Client: The target is the molybdopterin synthase sulfur carrier subunit from a Hadesarchaea archaeon.

Target sequence: MNLFRSLSQNTVMPRVRVKPGLLLTEKIGEVEIEGNTVGEILGEFERRFSRELEELELLEKGKLPPSFILLLNGRNVKLLEGERTRVKEGDLLMILPPAAGG

Starting antibody Fv: VH: QVQLQQPGAELVKPGTSMKLSCKASGYTHKGYWMHWVKQRPGQGLEWIGMIHSTRKLGKYNENFKSKATLTVDKSSSTAYMQFSSLTSEDSAVYYCVRNDVYDYDDDDLDVYWGQGTTLTVSS VL: DIVLTQSPASLAVSLGQRATISCRASESLEMVEFSDMHWYQQKPGQPPKLLIFRDSKLASGIPVRFSGSGSRTDFTLTINPVEADDVATYYCHQSSIISSTFGSGTKLEIK

This is the structural model for those sequences.
């Protein structure tokens, strides 16, 4: 067995489908973003679409506020490890606007 | 405590445009959605649309997209619904409805109705 | 868009008896994310008053004789026992993050 091959790390990060949901789809389409955690995926999304998000007045200090809902494969990330939640290839992250329930 | 102030009545001529107001009191740090609902005399309730109190987010019922424009003045906490070219079909009571953004584990529904503005469009 | 069909359009119930009002959604609310059913009471000259939210939860200050049940497409408001103060029109209301729809209303009268 080649020792260098055994020590090489997989540098291919998971590709996650990021779907801005519901009210956001009129402005920002579905994209694929590479990263290892929800936080990394979200940070790249915020950076990539910063102009569109600022035009909608959605960012606070460059970030979506905690009132936005993040669903990883249908599960709210607050029930997982939040932004530290690890992702895998082919995961779906939905970014939903603040909810009121009525 | 949340209160919504709407004018009681407005009388206008057909073909004009006008703006109905809804002043919201009662702060919530997460913001709220302001909805507008139409009710013609003796008829049911029709949802017109909604607008977020502080973000440029909103949604319209398709049937009202060409009739109404929703706005919010953040500094005065006042929501507005502006009509394009009024007709007699626009005569109705118009309610503003505030729905506060909830916490994840909230077991309640914070919905507050204005008393309604009776709009009469008469030639 | 979801269409809500209420039945009956009107009903008359004797004091002390049970009133049952049905609301049928054109699509299952389980298929529409964050979609919930609510029930409102409206008396003439007043805004609607929330009775039941998120299918079956009783709103603050509402008597326990009001109850909501159902899921998917079929929802029911039950008033038991009916009292004179319950004369009103009742609306089901579906809401989601992107939409809001009211039923056509059911007028309750005392026999």
């Amino acid at each position: 067995m080649n020792l260098f091959r055994s020590l090489s790390q997989n540098t291919v990060m998971p590709r996650v489908r990021v779907k801005p949901g519901l009210l956001l789809t009129e402005k920002i389409g579905e994209v694929e973003i590479e990263g290892n955690t929800v936080g990394e995926i979200l940070g790249e999304f915020e950076r990539r679409f910063s102009r569109e998000l600022e035009e909608l007045e959605l960012l606070e200090k460059g970030k979506l506020p905690p009132s936005f809902i993040l669903l990883l494969n249908g599960r709210n990330v607050k029930l997982l490890e939040g932004e530290r939640t690890r992702v895998k290839e082919g995961d779906l992250l939905m970014i939903l606007p603040p909810a009121a329930g009525g | 405590q949340v209160q919504l102030q709407q004018p009681g009545a407005e009388l206008v001529k057909p073909g004009t445009s006008m703006k109905l107001s809804c002043k919201a009191s009662g702060y919530t740090h997460k913001g709220y959605w302001m909805h507008w609902v139409k009710q013609r005399p003796g008829q049911g309730l029709e949802w017109i649309g909604m607008i977020h109190s502080t973000r440029k987010l909103g949604k319209y019922n398709e049937n009202f997209k060409s009739k109404a424009t929703l706005t919010v003045d953040k500094s005065s906490s006042t929501a507005y619904m502006q009509f394009s070219s009024l007709t007699s079909e626009d005569s109705a009571v118009y309610y503003c409805v505030r729905n506060d953004v909830y916490d994840y584990d909230d077991d309640d529904l914070d919905v507050y109705w204005g008393q309604g503005t009776t709009l009469t469009v008469s030639s | 868009d979801i269409v809500l069909t209420q039945s009956p359009a009107s009903l008359a119930v004797s004091l002390g008896q049970r009133a049952t009002i049905s609301c049928r959604a054109s699509e299952s609310l389980e298929m529409v994310e964050f979609s919930d059913m609510h029930w409102y009471q409206q008396k003439p000259g007043q805004p609607p008053k929330l009775l039941i939210f998120r299918d079956s939860k009783l709103a603050s200050g509402i008597p326990v004789r009001f109850s909501g049940s159902g899921s998917r497409t079929d929802f029911t408001l039950t008033i038991n026992p009916v009292e004179a103060d319950d004369v009103a029109t009742y609306y089901c209301h579906q809401s989601s993050i992107i939409s809001s729809t009211f039923g056509s209303g059911t007028k309750l009268e005392i026999k």

Consultant: All structures and outcomes here are computed, so each verdict rests on a predicted interface and none on an experiment.

Client: Numbering each chain sequentially, with H: for heavy and L: for light, what comes of H:threonine 54 to serine together with H:tyrosine 102 to lysine?

Consultant: The design ranks worse, so the start remains the working design. H:Thr54 only grazes the target's Glu57, but H:Tyr102 in CDR-H3 makes a backbone hydrogen bond with Ala99 and lies against Ala99, Ala100 and Gly101 in the target's C-terminal tail. Lysine may cover that stretch less well than a flat ring, but the variant has no reliable pose, and the two replacements cannot be separated.

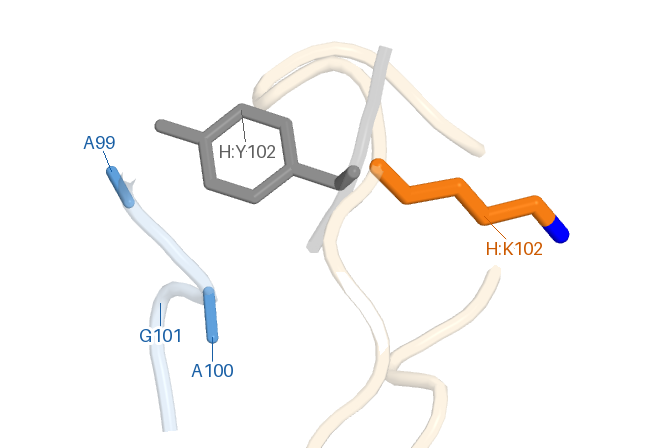
H:tyrosine 102 to lysine, laid onto the earlier pose beside target Ala99, Ala100 and Gly101, with the old side chain gray, the new one orange and the target blue. In every panel, a dashed line is a polar contact in that particular model; only those that persist from model to model count as bonds in the text.

Client: What about H:asparagine 99 to alanine with L:isoleucine 97 to valine?

Consultant: This pair is predicted to bind far more weakly and is dropped. H:Asn99 hydrogen bonds to the backbone of the target's Ala100 and Gly102, which an alanine side chain cannot do. L:Ile97 rests on target Leu22, Pro97 and Ala99, and valine offers one carbon less. Either loss could matter, and no trustworthy pose emerges to settle it.

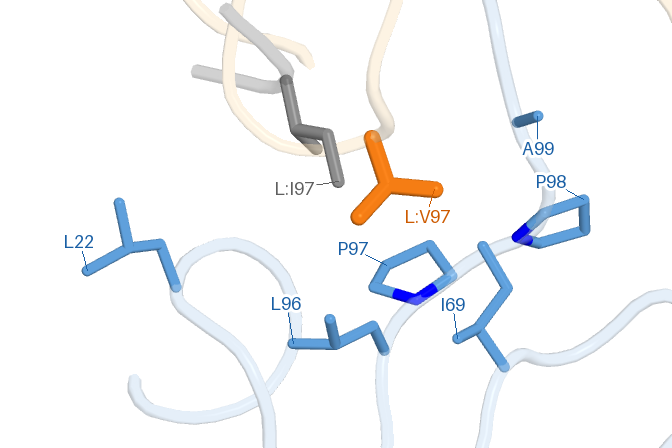
L:isoleucine 97 to valine, with target Leu22, Ile69 and Leu96 through Ala99.

Client: And H:histidine 52 to phenylalanine plus L:isoleucine 97 to leucine?

Consultant: Together they are predicted to boost binding, and this becomes the working design. In CDR-H2, H:His52 hardly reaches the target's Pro98, whereas phenylalanine sits against it, a favorable pairing of aromatic and proline rings. In CDR-L3, leucine keeps target Ala99 and trades Leu22 and Pro97 for Leu96. Both suit a nonpolar surface, though the credit belongs to the pair.

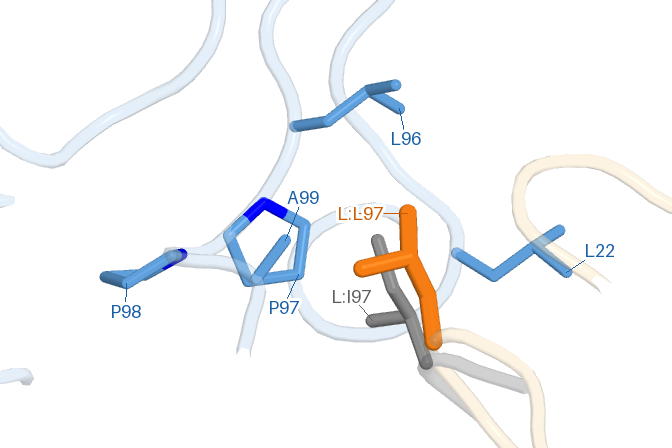
L:isoleucine 97 to leucine, with target Leu22 and Leu96 through Ala99.

Client: How does H:lysine 30 to threonine fare?

Consultant: It ranks far worse, and lysine stays. H:Lys30 in CDR-H1 merely brushes the target's Ser67, and the variant cannot be placed with confidence. The contacts do not explain so large a drop.

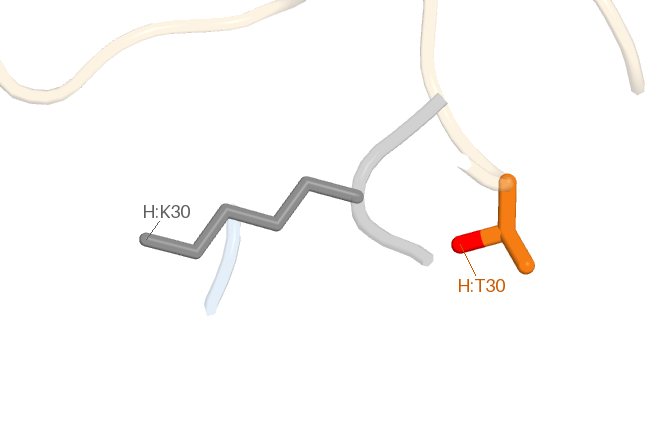
H:lysine 30 to threonine, laid onto the earlier pose, with no target residue near enough to draw.

Client: Suppose we combine H:tyrosine 104 to glycine with L:leucine 97 to isoleucine.

Consultant: That ranks about the same, so the working design stands. Glycine gives up the tyrosine's contact with target Leu79, and H:Tyr102 loses touch with Ala100. L:Ile97 returns to target Leu22 and Pro97 in place of Leu96. Unless the effects cancel, the ring of H:Tyr104 adds little, and either isomer serves at L:97.

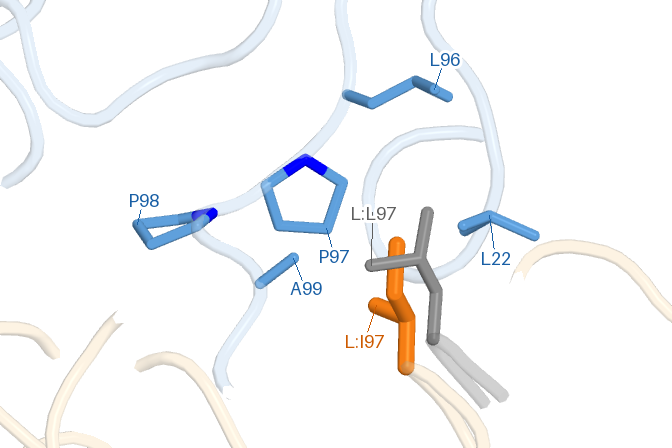
L:leucine 97 to isoleucine, with target Leu22 and Leu96 through Ala99.

Client: What does H:glycine 58 to tyrosine do?

Consultant: It is expected to help, and it joins the working design. Glycine and tyrosine alike only skim the target's Leu23, so the contacts leave the gain unexplained. Replacing a flexible glycine might steady CDR-H2, but that is conjecture.

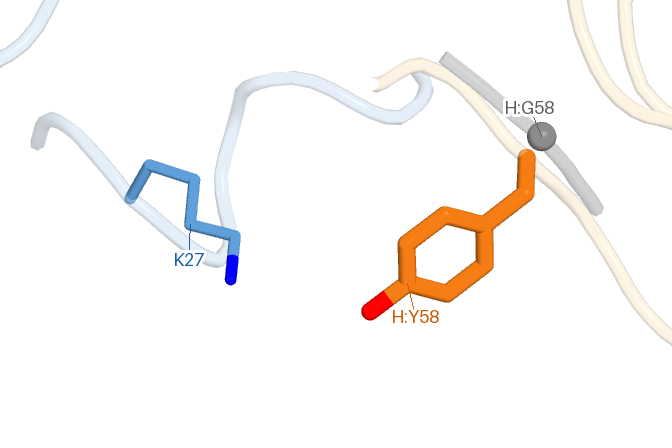
H:glycine 58 to tyrosine, with target Lys27.

Client: How about L:arginine 54 to proline alongside L:leucine 97 to tryptophan?

Consultant: The design is predicted to bind more weakly, and neither replacement is kept. L:Arg54 in CDR-L2 lightly touches the target's Gly101, while proline makes no lasting contact. Tryptophan retains target Leu22, Leu96 and Ala99, which leucine reaches in the working design, and adds Ile69 and Pro97. The large ring may crowd the site, or proline may distort its loop.

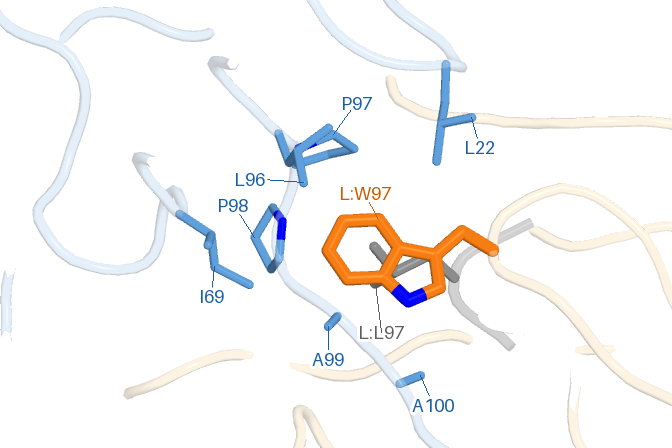
L:leucine 97 to tryptophan, with target Leu22, Ile69 and Leu96 through Ala100.

Client: What happens with H:arginine 55 to glycine?

Consultant: It is predicted to diminish binding, so arginine stays. H:Arg55 forms a salt bridge with the target's Glu60, hydrogen bonds to the Glu57 backbone and leans on Leu58. Glycine keeps none of this, and the pose shifts. Neighboring H:Lys56 loses its backbone bond to target Leu56 and its salt bridge to Glu57. New contacts, including H:Phe52 against target Leu58, apparently fail to compensate. I infer that a long, positive side chain anchors CDR-H2 on this acidic patch.

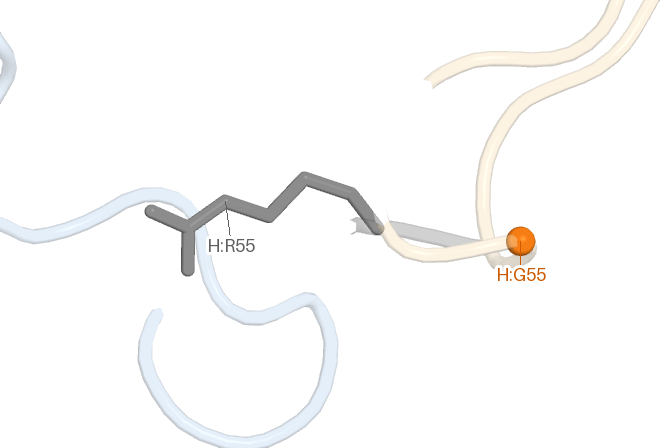
H:arginine 55 to glycine, with the old binder laid onto the new pose and no target residue near enough to draw.

Client: And L:phenylalanine 34 to leucine?

Consultant: That is expected to hurt and is set aside. L:Phe34 in CDR-L1 presses on the target's Ile69 and Leu96, both in strands. Leucine makes only glancing contact with Ile69 and Ala99. It is still hydrophobic, but probably lacks the reach and breadth of the ring.

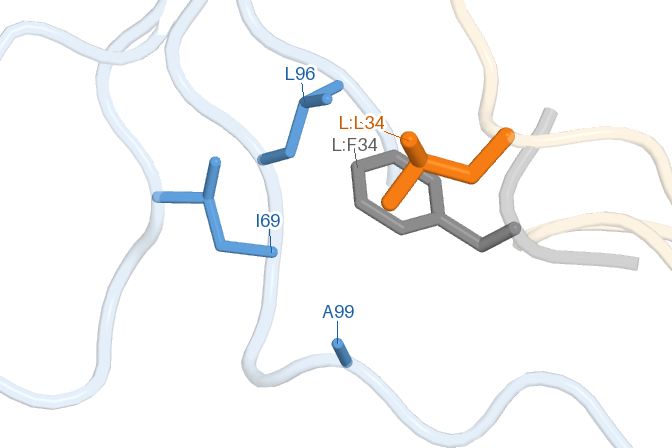
L:phenylalanine 34 to leucine, with target Ile69, Leu96 and Ala99.

Client: What of H:lysine 56 to arginine?

Consultant: Predicted binding is essentially unchanged, and the working design keeps lysine. Arginine preserves the backbone hydrogen bond with the target's Leu56 and still lies along Leu56 and Glu57, but the salt bridge to Glu57 disappears. That suggests the backbone pairing and snug fit matter more than this particular bridge.

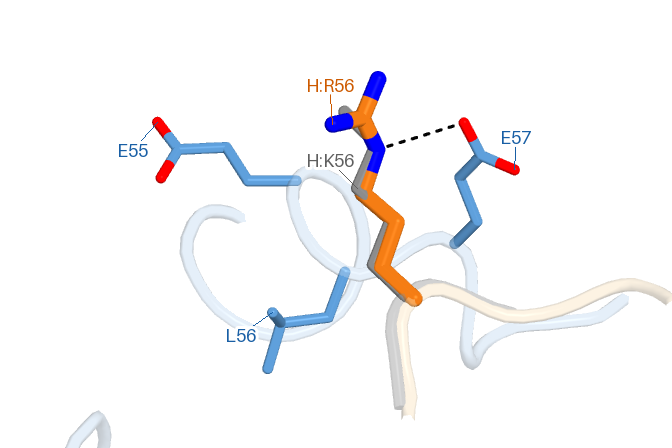
H:lysine 56 to arginine, with target Glu55, Leu56 and Glu57.

Client: Take H:aspartate 100 to methionine with L:isoleucine 98 to tryptophan.

Consultant: The combination ranks far worse and is discarded. At H:100, both side chains are only on the fringe of the target's Ala100. L:Ile98 touches target Leu22 and Leu23, while tryptophan holds just Leu22. The bulky ring may fit that leucine pair poorly, although losing the aspartate could also unsettle CDR-H3.

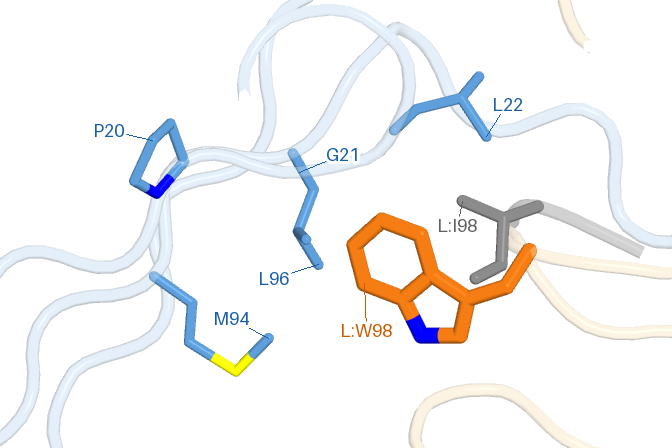
L:isoleucine 98 to tryptophan, with the old binder laid onto the new pose, near target Pro20, Gly21, Leu22, Met94 and Leu96.

Client: Where does L:aspartate 36 to tyrosine leave us?

Consultant: It is predicted to bind more tightly, giving a new working design. The aspartate in CDR-L1 has no consistent contact with the target, whereas tyrosine lies against Gly101. Glycine leaves its backbone exposed, so a flat ring can approach closely. That, perhaps with the removal of a negative charge near the target's C-terminus, seems to outweigh L:Phe34 losing target Leu96.

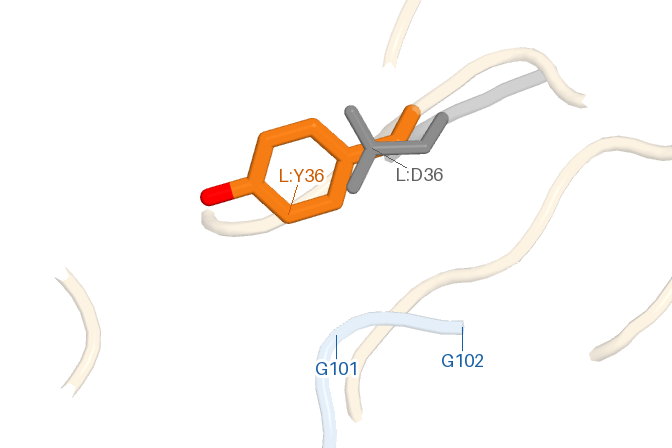
L:aspartate 36 to tyrosine, with target Gly101 and Gly102.

Client: What is the result of H:leucine 57 to phenylalanine?

Consultant: It is predicted to diminish binding sharply, so leucine remains. H:Leu57 in CDR-H2 touches only the target's Leu58. Phenylalanine keeps that and adds Leu23, Leu24, Phe68, Pro97 and Pro98, which looks attractive and does not account for the result. The ring may strain the surrounding fit; touching more residues does not guarantee a better rank.

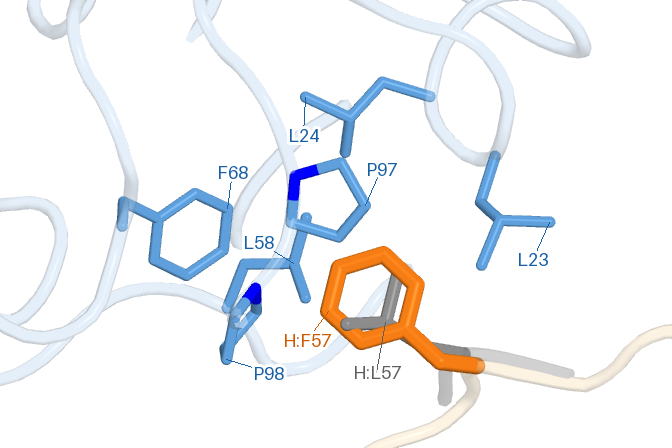
H:leucine 57 to phenylalanine, with target Leu23, Leu24, Leu58, Phe68, Pro97 and Pro98.

Client: And L:arginine 54 to glycine?

Consultant: It ranks worse and is not carried forward. In the working design, L:Arg54 now hydrogen bonds to the backbone of the target's Gly101, while glycine scarcely meets Gly102. H:Asn99 and H:Leu109 also lose their hold on target Gly102, although L:Tyr36 picks it up, and H:Lys30 comes close to the like-charged target Lys78. Arginine probably helps position the tail, which would also fit the earlier design with proline here.

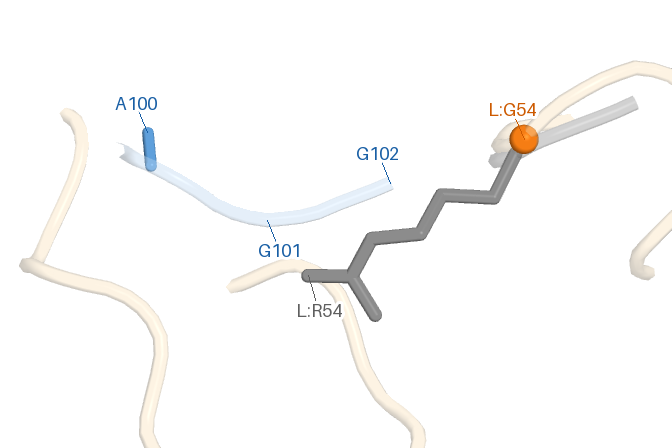
L:arginine 54 to glycine, with target Ala100, Gly101 and Gly102.

Client: What about H:arginine 55 to lysine with L:glutamate 33 to leucine?

Consultant: This design is predicted to boost binding and becomes the working design. Lysine gives up the backbone bond to the target's Glu57 but, unlike glycine, keeps the Glu60 salt bridge and the Leu58 contact. L:Glu33 is at the edge of target Leu71 and Leu96, and leucine just grazes Leu96. Removing a charge beside that nonpolar patch may help, but neither replacement is tested alone.

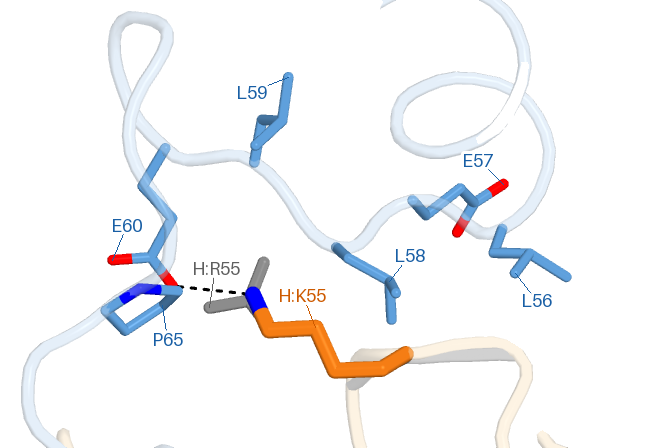
H:arginine 55 to lysine, with target Leu56 through Glu60 and Pro65.

Client: Which design is best overall?

Consultant: That one, which ranks far better than the start and has a confidently predicted interface. It carries H:Phe52, H:Lys55, H:Tyr58, L:Leu33, L:Tyr36 and L:Leu97.

Final sequences: VH: QVQLQQPGAELVKPGTSMKLSCKASGYTHKGYWMHWVKQRPGQGLEWIGMIFSTKKLYKYNENFKSKATLTVDKSSSTAYMQFSSLTSEDSAVYYCVRNDVYDYDDDDLDVYWGQGTTLTVSS VL: DIVLTQSPASLAVSLGQRATISCRASESLEMVLFSYMHWYQQKPGQPPKLLIFRDSKLASGIPVRFSGSGSRTDFTLTINPVEADDVATYYCHQSSLISSTFGSGTKLEIK

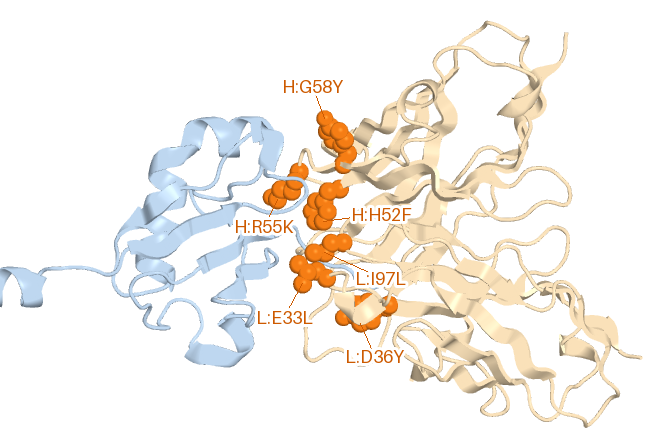
The whole final complex, with the target pale blue, the binder pale orange and side chains that differ from the start as orange spheres.

Client: So what does this target want from a binder?

Consultant: The predictions favor enclosing its tail, Pro98 to Gly102, with rings and backbone hydrogen bonds. H:Trp33, H:Phe52, H:Tyr102 and L:Tyr36 supply the rings, while H:Asn99 and L:Arg54 offer polar side chains to the backbone.

On the acidic patch, they favor lysine or arginine at H:55 for the target's Glu60, and at H:56 for backbone pairing with its Leu56. The nonpolar surface suits phenylalanine at L:34 against target Ile69, and medium aliphatic side chains at H:57, L:97 and L:98 against target Leu58, Leu22 and Leu23. H:Lys30 and H:Tyr58 are favored for reasons the contacts do not reveal.

The predictions argue against glycine at H:55 or L:54, leucine at L:34 and phenylalanine at H:57. Tryptophan at L:97 or L:98 is also suspect, though each appears only alongside another replacement.